The target is a metal-binding protein from Parabacteroides.

Target sequence: MIEYKSYDYTRTIPVDDYILRYRDERRFMAYCRECRRYGNSWSCPPFNDSEDYLSSFRNLLIVCTRITPVVLDVPDAVEAGQELMHRERSRLDKRLLALEEEYNGRAFYAGSCILCPWEECTRRSGKACRYPLRIRRSLEACGFDLGRTTSELFGIEMKWSENRNLPEYLLLVSGFLSDRETPIW

Starting minibinder sequence: SQRELDRALSAEIQDMVFSGEFDEDRAEELIRQMSREGVEAFKEMAGHFPSLAANPFLHALKEERLREM

Modelled complex:
């Protein structure tokens, strides 16, 4: 089991302000169209429904999670990074869904769906999602600039790996919509 | 076309990442077949998505390939 530390940094910002400053649908939809998950994951575009939770709530809680591995030079850095991301996603997704019940809000997960193995998403075969009540979109799938989000709102730059090791830290960005100005993370 | 080849190569690399069955030798072979424009586009797109951005092998291969070109 890979040893690591994590810390959740939080900021609450009006939804309209976040949209104005950090959304660039044209640029980021171009990235989405080149992602293999486009049209193959229910958590990724294109979105065929009229869901617009961004207009239904006043505030967005942004959670920037910094994952710091204890050791960077590990035998299989790719597998290690995937394990760290999955463990933190599981923790974060659970907390976000609990906030939905507490504050009557709507979560954005810190990445694409992890409820099913990549190969088993029913979108790939044209069938409805197996977990319609648990699946959520991510901020990046909705066209938000995560790099500027972490840099400008949290003062944390995204780090790249060196020498094919784990990076000094990994970042995950989650969101939670509500009408509360200070939901408790 | 080279653009179509670049996109097919990118798709195969991404499938390996998303399946959790990443083959380093195969990924290197695929990246070496990409054009400079293809590698640059892949780098920019991959940086937007945490699961692709966090792969240290892909990051290193993209940088090595761009330096060679």
């Amino acid at each position: 089991m890979i040893e690591y530390k994590s810390y959740d940094y939080t900021r609450t910002i009006p939804v309209d302000d976040y949209i104005l400053r950090y959304r660039d649908e044209r640029r980021f939809m171009a990235y989405c169209r080149e992602c293999r998950r486009y049209g193959n994951s229910w958590s990724c575009p294109p979105f065929n429904d009229s869901e617009d939770y961004l207009s239904s709530f006043r505030n967005l809680l942004i959670v920037c999670t910094r994952i710091t591995p204890v050791v960077l030079d590990v035998p299989d850095a790719v597998e290690a990074g995937q394990e760290l991301m999955h463990r933190e996603r599981s923790r974060l997704d659970k907390r976000l869904l609990a906030l939905e019940e507490e504050y009557n809000g709507r979560a954005f997960y810190a990445g694409s769906c992890i409820l099913c193995p990549w190969e088993e998403c029913t979108r790939r075969s044209g069938k409805a999602c197996r977990y319609p009540l648990r699946i959520r979109r991510s901020l990046e799938a909705c066209g938000f600039d995560l790099g500027r989000t972490t840099s400008e709102l949290f003062g944390i730059e995204m780090k790249w790996s060196e020498n094919r090791n784990l990076p000094e830290y990994l970042l995950l960005v989650s969101g939670f919509l509500s009408d509360r100005e200070t939901p408790i993370w | 076309s080279q653009r179509e080849l670049d996109r097919a190569l990118s798709a195969e690399i991404q499938d390996m990442v998303f399946s959790g069955e990443f083959d380093e030798d195969r990924a290197e072979e695929l990246i070496r077949q990409m054009s400079r424009e293809g590698v640059e586009a892949f780098k920019e797109m991959a940086g937007h998505f945490p699961s692709l951005a966090a792969n240290p092998f892909l990051h290193a291969l993209k940088e090595e390939r761009l330096r060679e070109m």

All structures and outcomes here are computed predictions, and none has been tested experimentally.

What does A11D, in the binder's first helix, do? Predicted affinity is higher. Ala11 and Asp11 both lie against the target's Arg36, and a negative charge plausibly suits that positive neighbour, although no salt bridge appears. Elsewhere, binder Arg7 gains a hydrogen bond to the backbone of target Arg33, while binder Pro56 loses one to target Ser161. This design becomes the parent sequence.

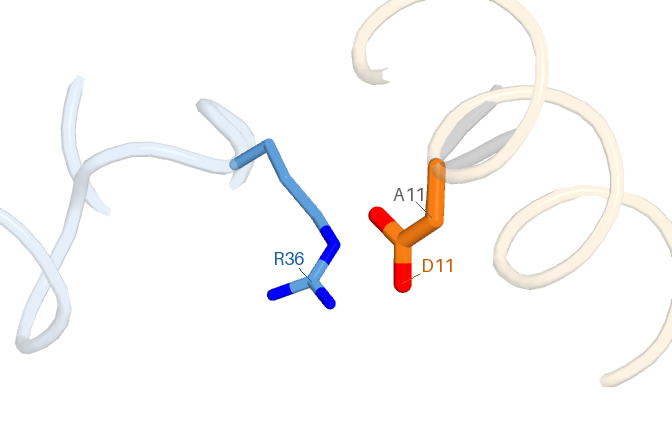
A11D beside target Arg36, with the old side chain in gray, the new one in orange and target residues in blue. The close-ups each come from a single predicted structure, whose polar contacts are dashed; the text follows the consensus of the predictions, so the two can differ.

What about G20N, in the loop after the first helix? It is predicted to be tolerated, with no clear gain. Gly20 only grazes the target's Gln82, whereas Asn20 rests on it and forms a hydrogen bond. Binder Pro56 loses contact with target Arg164, which may offset this. The parent sequence stays.

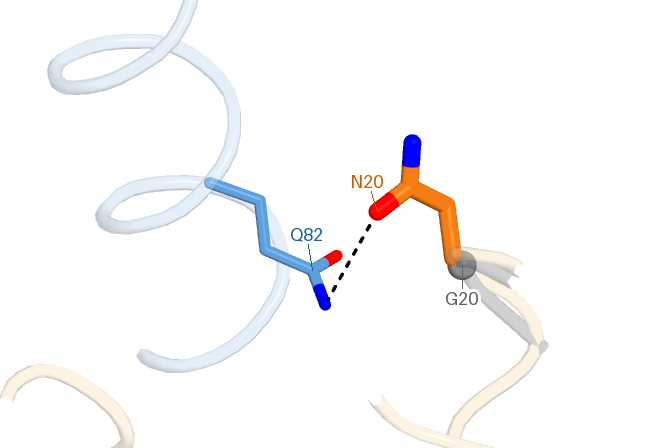
G20N with target Gln82.

How does a design with D11Y and F18Y, both in the first helix, fare? The modelled interaction gets weaker. Tyr11 still touches target Arg36, and Tyr18 keeps the contacts of Phe18 with target Cys35, Arg36, Arg37 and Trp118. The contacts do not explain the decline; losing the charge at 11 or accommodating a hydroxyl at 18 could be responsible. Neither substitution is kept.

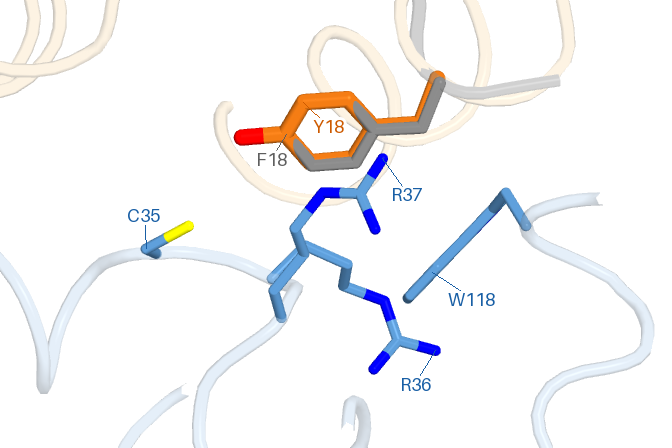
F18Y among target Cys35, Arg36, Arg37 and Trp118.

What happens with G20D in the loop? This substitution is expected to hurt, and it is dropped. Asp20 reaches target Gln82, which glycine hardly does, but lacks the hydrogen bond made by Asn20. Since the similarly sized asparagine is tolerated, the likelier problem is a charge with no compensating partner.

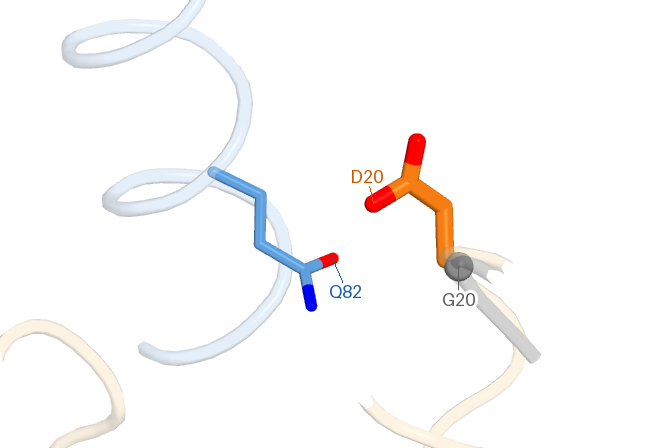
G20D with target Gln82.

What follows from S51E in the fourth helix together with K62L in the fifth? The pair is predicted to be advantageous. Ser51 has no lasting target contact, but Glu51 hydrogen-bonds to both the side chain and backbone of target Ser112, despite lying near the like-charged target Glu140. Binder Glu24 also gains a salt bridge to target Arg164, and binder Asp15 a hydrogen bond to target Trp118. Position 62 makes no steady contact before or after, so Glu51 is the more obvious contributor, though an effect of Leu62 on the binder's fold cannot be excluded. Both enter the parent sequence.

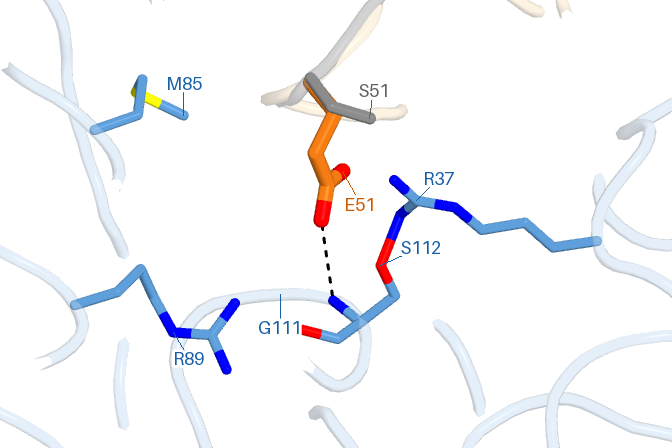
S51E with target Arg37, Met85, Arg89, Gly111 and Ser112.

How do R7K in the first helix and E44Y in the third affect the design? Predicted affinity is lower. Lys7 stays against target Glu34 but loses arginine's salt bridge to it and the hydrogen bond to the backbone of target Arg33. Tyr44 touches target Tyr31 without the hydrogen bond that Glu44 makes. Either loss of polar bonding could matter, and both substitutions are discarded.

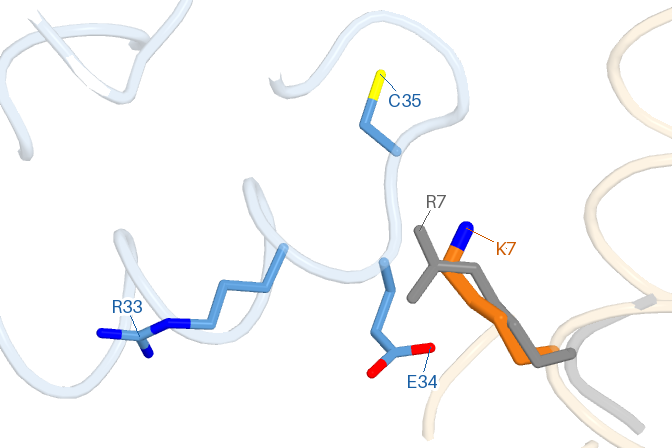
R7K near target Arg33, Glu34 and Cys35.

What is the effect of E51G in the fourth helix with P56K in the following loop? The modelled interaction gets much weaker. Gly51 gives up the hydrogen bonds to target Ser112. Pro56 sits against target Ala77, Val78 and Arg164, with a backbone hydrogen bond to Ser161, whereas Lys56 touches only target Glu162. The salt bridge from binder Glu64 to target Arg164 also goes. A flexible, charged chain probably replaces the compact proline ring poorly, but both sites change at once, so the cost cannot be divided. The parent sequence is unchanged.

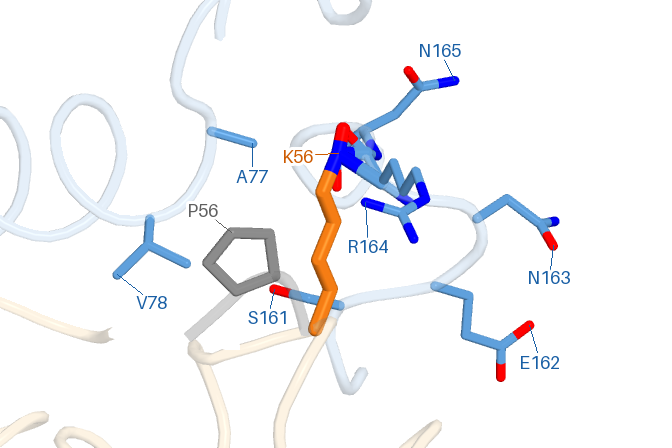
P56K with target Ala77, Val78 and the stretch from Ser161 to Asn165.

What comes of F18L in the first helix and F49Q in the loop after the third? Together they are predicted to be highly damaging. Leu18 retains target Arg37 and Trp118 but loses Cys35 and Arg36. Phe49 lies against target Tyr31, Cys32, Cys35 and Glu140, of which Gln49 keeps only Cys35. Broad aromatic rings seem to cover this surface better than smaller or more polar side chains. Both phenylalanines stay.

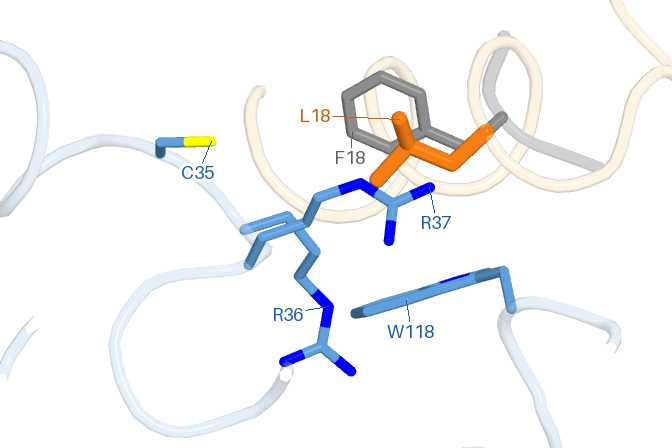
F18L among target Cys35, Arg36, Arg37 and Trp118.

What changes with D15G in the first helix and N55H in the loop before the fifth? Predicted affinity is about the same. Gly15 loses the salt bridge to target Arg36 and the hydrogen bond to target Trp118, while His55, like Asn55, only skims the target. New contacts may compensate, including a backbone hydrogen bond from binder Asp11 to target Arg36. The bonds made by Asp15 appear dispensable in this combination, but the parent sequence is retained.

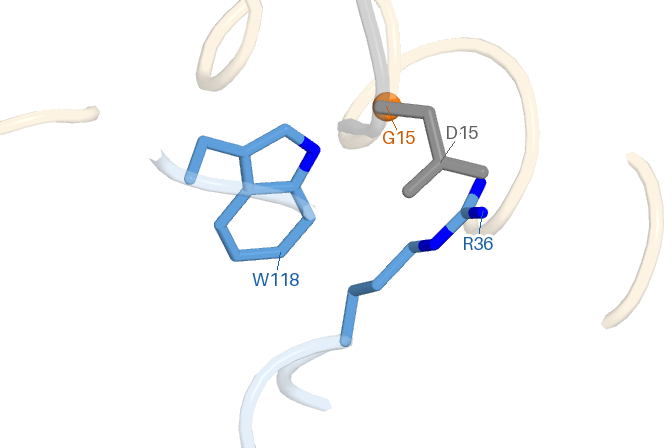
D15G with target Arg36 and Trp118.

Where do M45K in the third helix and P56F in the loop before the fifth lead? They are expected to hurt badly, and no reliable binding arrangement emerges. In the parent sequence, Met45 rests on target Tyr31, Glu34 and Cys35, and Pro56 on target Ala77, Val78 and Arg164. A charge at 45 or a bulky ring in place of the rigid proline might disrupt the fit, but the new contacts are too uncertain to interpret. The design is set aside.

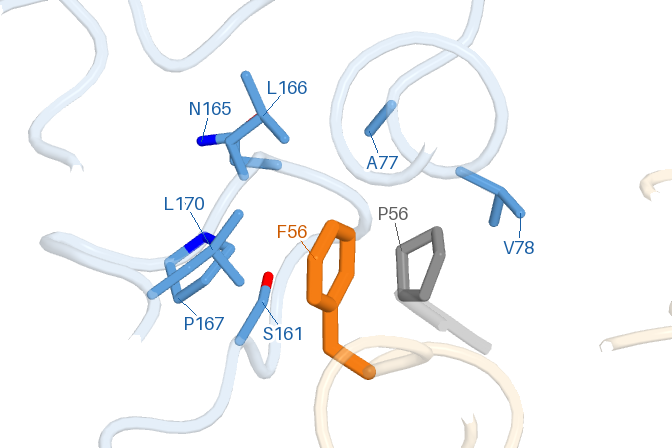
P56F with target Ala77, Val78, Ser161, Asn165, Leu166, Pro167 and Leu170.

How does E24W in the second helix combine with G47M in the third? The modelled interaction weakens. Trp24 still touches target Arg164 but cannot form the salt bridge that Glu24 does. Met47 settles against target Trp160, which Gly47 scarcely reaches, while the binder's hydrogen bonds to target Trp118 and Gln82 disappear. The added nonpolar contact apparently fails to repay the polar losses, and neither substitution is carried forward.

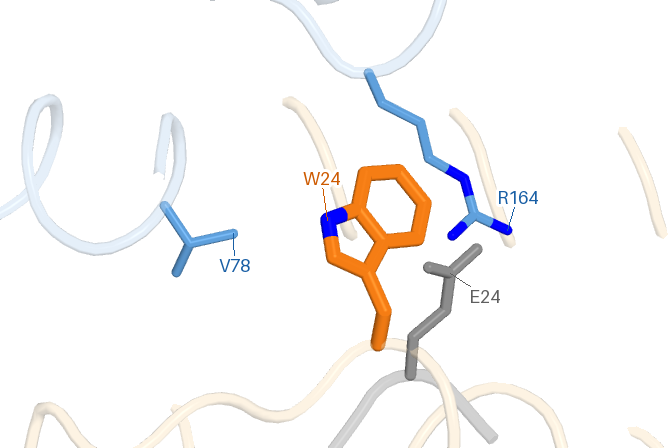
E24W with target Val78 and Arg164.

What about F18E in the first helix with M45Y in the third? Predicted affinity is much lower, and the binder cannot be placed on the target with confidence. Phe18 and Met45 both border target Cys35 in the parent sequence. Glutamate removes the ring at 18, perhaps a greater loss than the nearby target arginines can offset, and tyrosine may crowd position 45. Both explanations are tentative, and the pair is rejected.

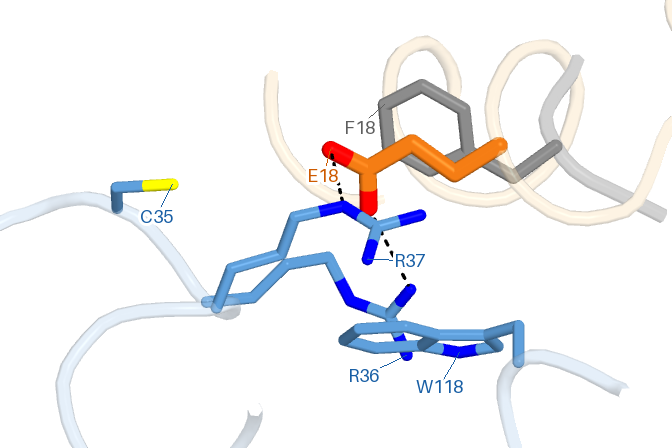
F18E with target Cys35, Arg36, Arg37 and Trp118.

What do E24L in the second helix and H59R in the fifth do? They are predicted to be damaging. Leu24 touches target Arg164 without a salt bridge, and binder Glu64 loses its bridge to the same arginine. Arg59 lies against target Trp160, as His59 does. Both designs that remove the acid at 24 decline, suggesting that its charge matters, although each carries another substitution. The parent sequence stands.

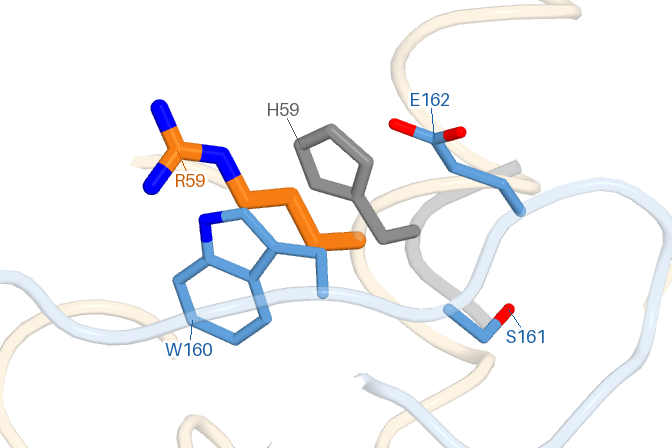
H59R beside target Trp160, Ser161 and Glu162.

How does S19P, at the end of the first helix, turn out? Predicted affinity falls. Pro19 makes fuller contact with target Trp118 than Ser19, but the hydrogen bonds from binder Asp15 to target Trp118 and from binder Glu44 to target Tyr31 are lost. Proline lacks a backbone NH and may distort the helix, shifting other side chains. Ser19 stays.

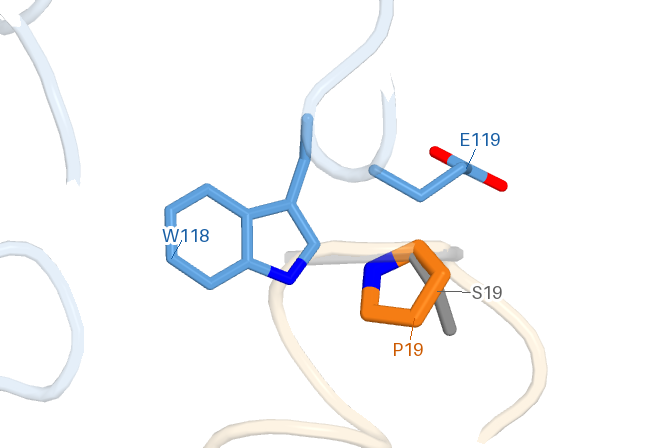
S19P with target Trp118 and Glu119.

What results from M45S in the third helix and F57E in the fifth? The pair is predicted to be tolerated, without improving on the parent sequence, which remains. Ser45 keeps methionine's contacts with target Tyr31 and Glu34 but loses Cys35. Glu57 touches target Val78 and Arg164, as Phe57 does, and brings a like charge near target Asp76. Neither position seems to demand a large hydrophobic side chain, so the earlier declines with M45K and M45Y may reflect charge, bulk or their accompanying substitutions.

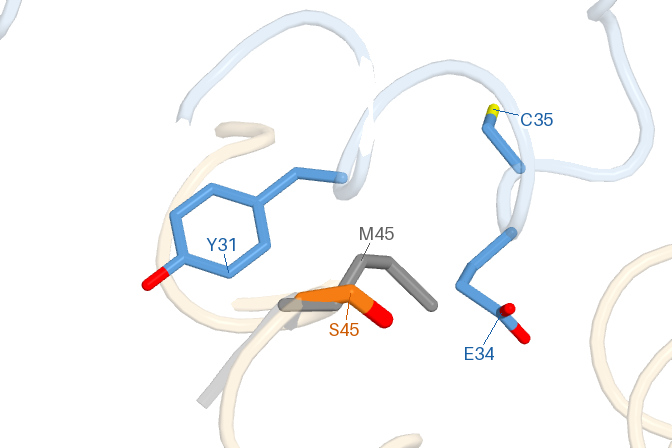
M45S with target Tyr31, Glu34 and Cys35.

What happens with E21R in the loop after the first helix and A54I in the fourth helix? The modelled interaction gets stronger. Glu21 has no persistent target contact, whereas Arg21 forms a salt bridge with target Glu119. Ile54 keeps alanine's contacts with target Met85 and Leu170 and extends to Gly81 and Pro167, apparently filling a hydrophobic hollow. Binder Pro56 also gains a hydrogen bond between its backbone and that of target Arg164. Either substitution could account for the gain, and both join the parent sequence.

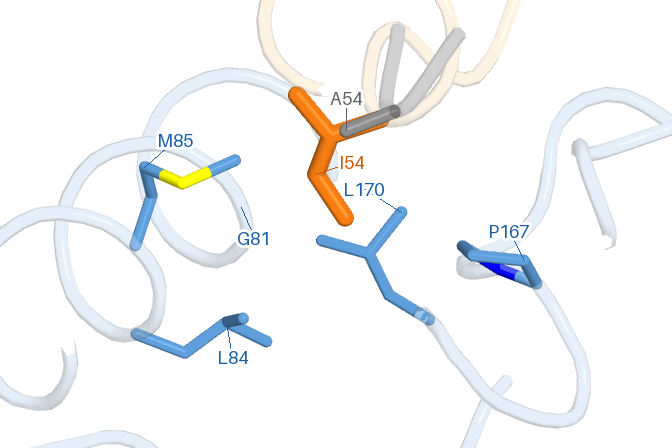
A54I among target Gly81, Leu84, Met85, Pro167 and Leu170.

What does R7A, in the first helix, do on its own? Predicted affinity is essentially unchanged. Ala7 loses arginine's contact with target Glu34 and its hydrogen bond to the backbone of target Arg33, so these seem to contribute little. That hints that E44Y caused the earlier decline alongside R7K, although the parent sequence has since changed. Arg7 is retained.

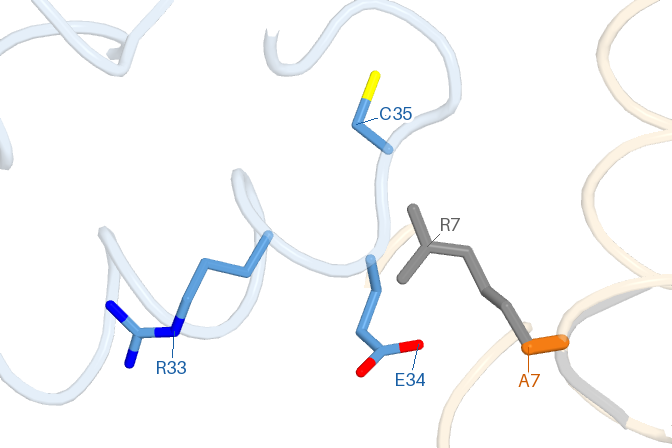
R7A near target Arg33, Glu34 and Cys35.

The best design carries A11D, E21R, S51E, A54I and K62L. Its modelled interface is confident, and its predicted affinity is far higher than that of the starting binder.

Final sequence: SQRELDRALSDEIQDMVFSGRFDEDRAEELIRQMSREGVEAFKEMAGHFPELAINPFLHALLEERLREM

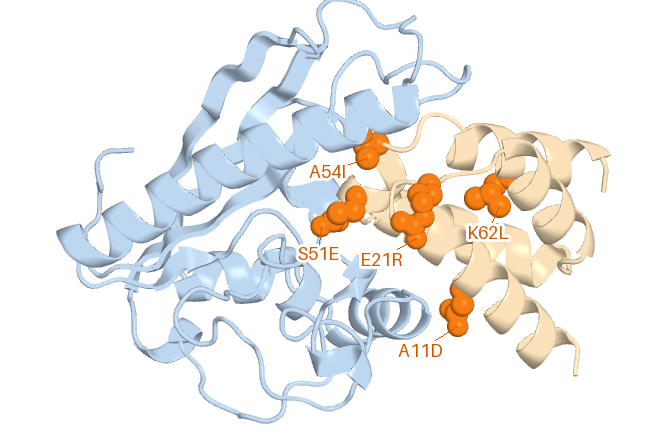
The whole final complex, with the target in pale blue, the binder in pale orange and side chains that differ from the start as orange spheres.

The predictions favor a binder with well-fitted nonpolar side chains at its main contacts: phenylalanine at 18 against target Cys35, Arg36, Arg37 and Trp118, phenylalanine at 49 against target Tyr31 and Cys32, isoleucine at 54 among target Met85, Pro167 and Leu170, and proline at 56 beside target Ala77 and Val78. Around these, they favor polar groups with matching partners: aspartate at 11 near target Arg36, arginine at 21 for target Glu119, glutamate at 24 for target Arg164, and glutamates at 44 and 51 to hydrogen-bond with target Tyr31 and Ser112. Apart from position 11, these preferences are inferred from paired substitutions.

Binder positions 7, 15, 45, 55 and 57 accept at least some change, as does 20 with asparagine. The predictions argue against aspartate at 20 and proline at 19 and, less directly, against replacing Phe18, Phe49 or Pro56, placing lysine or tyrosine at 45, or trading the acids at 24 and 44 for hydrophobic bulk.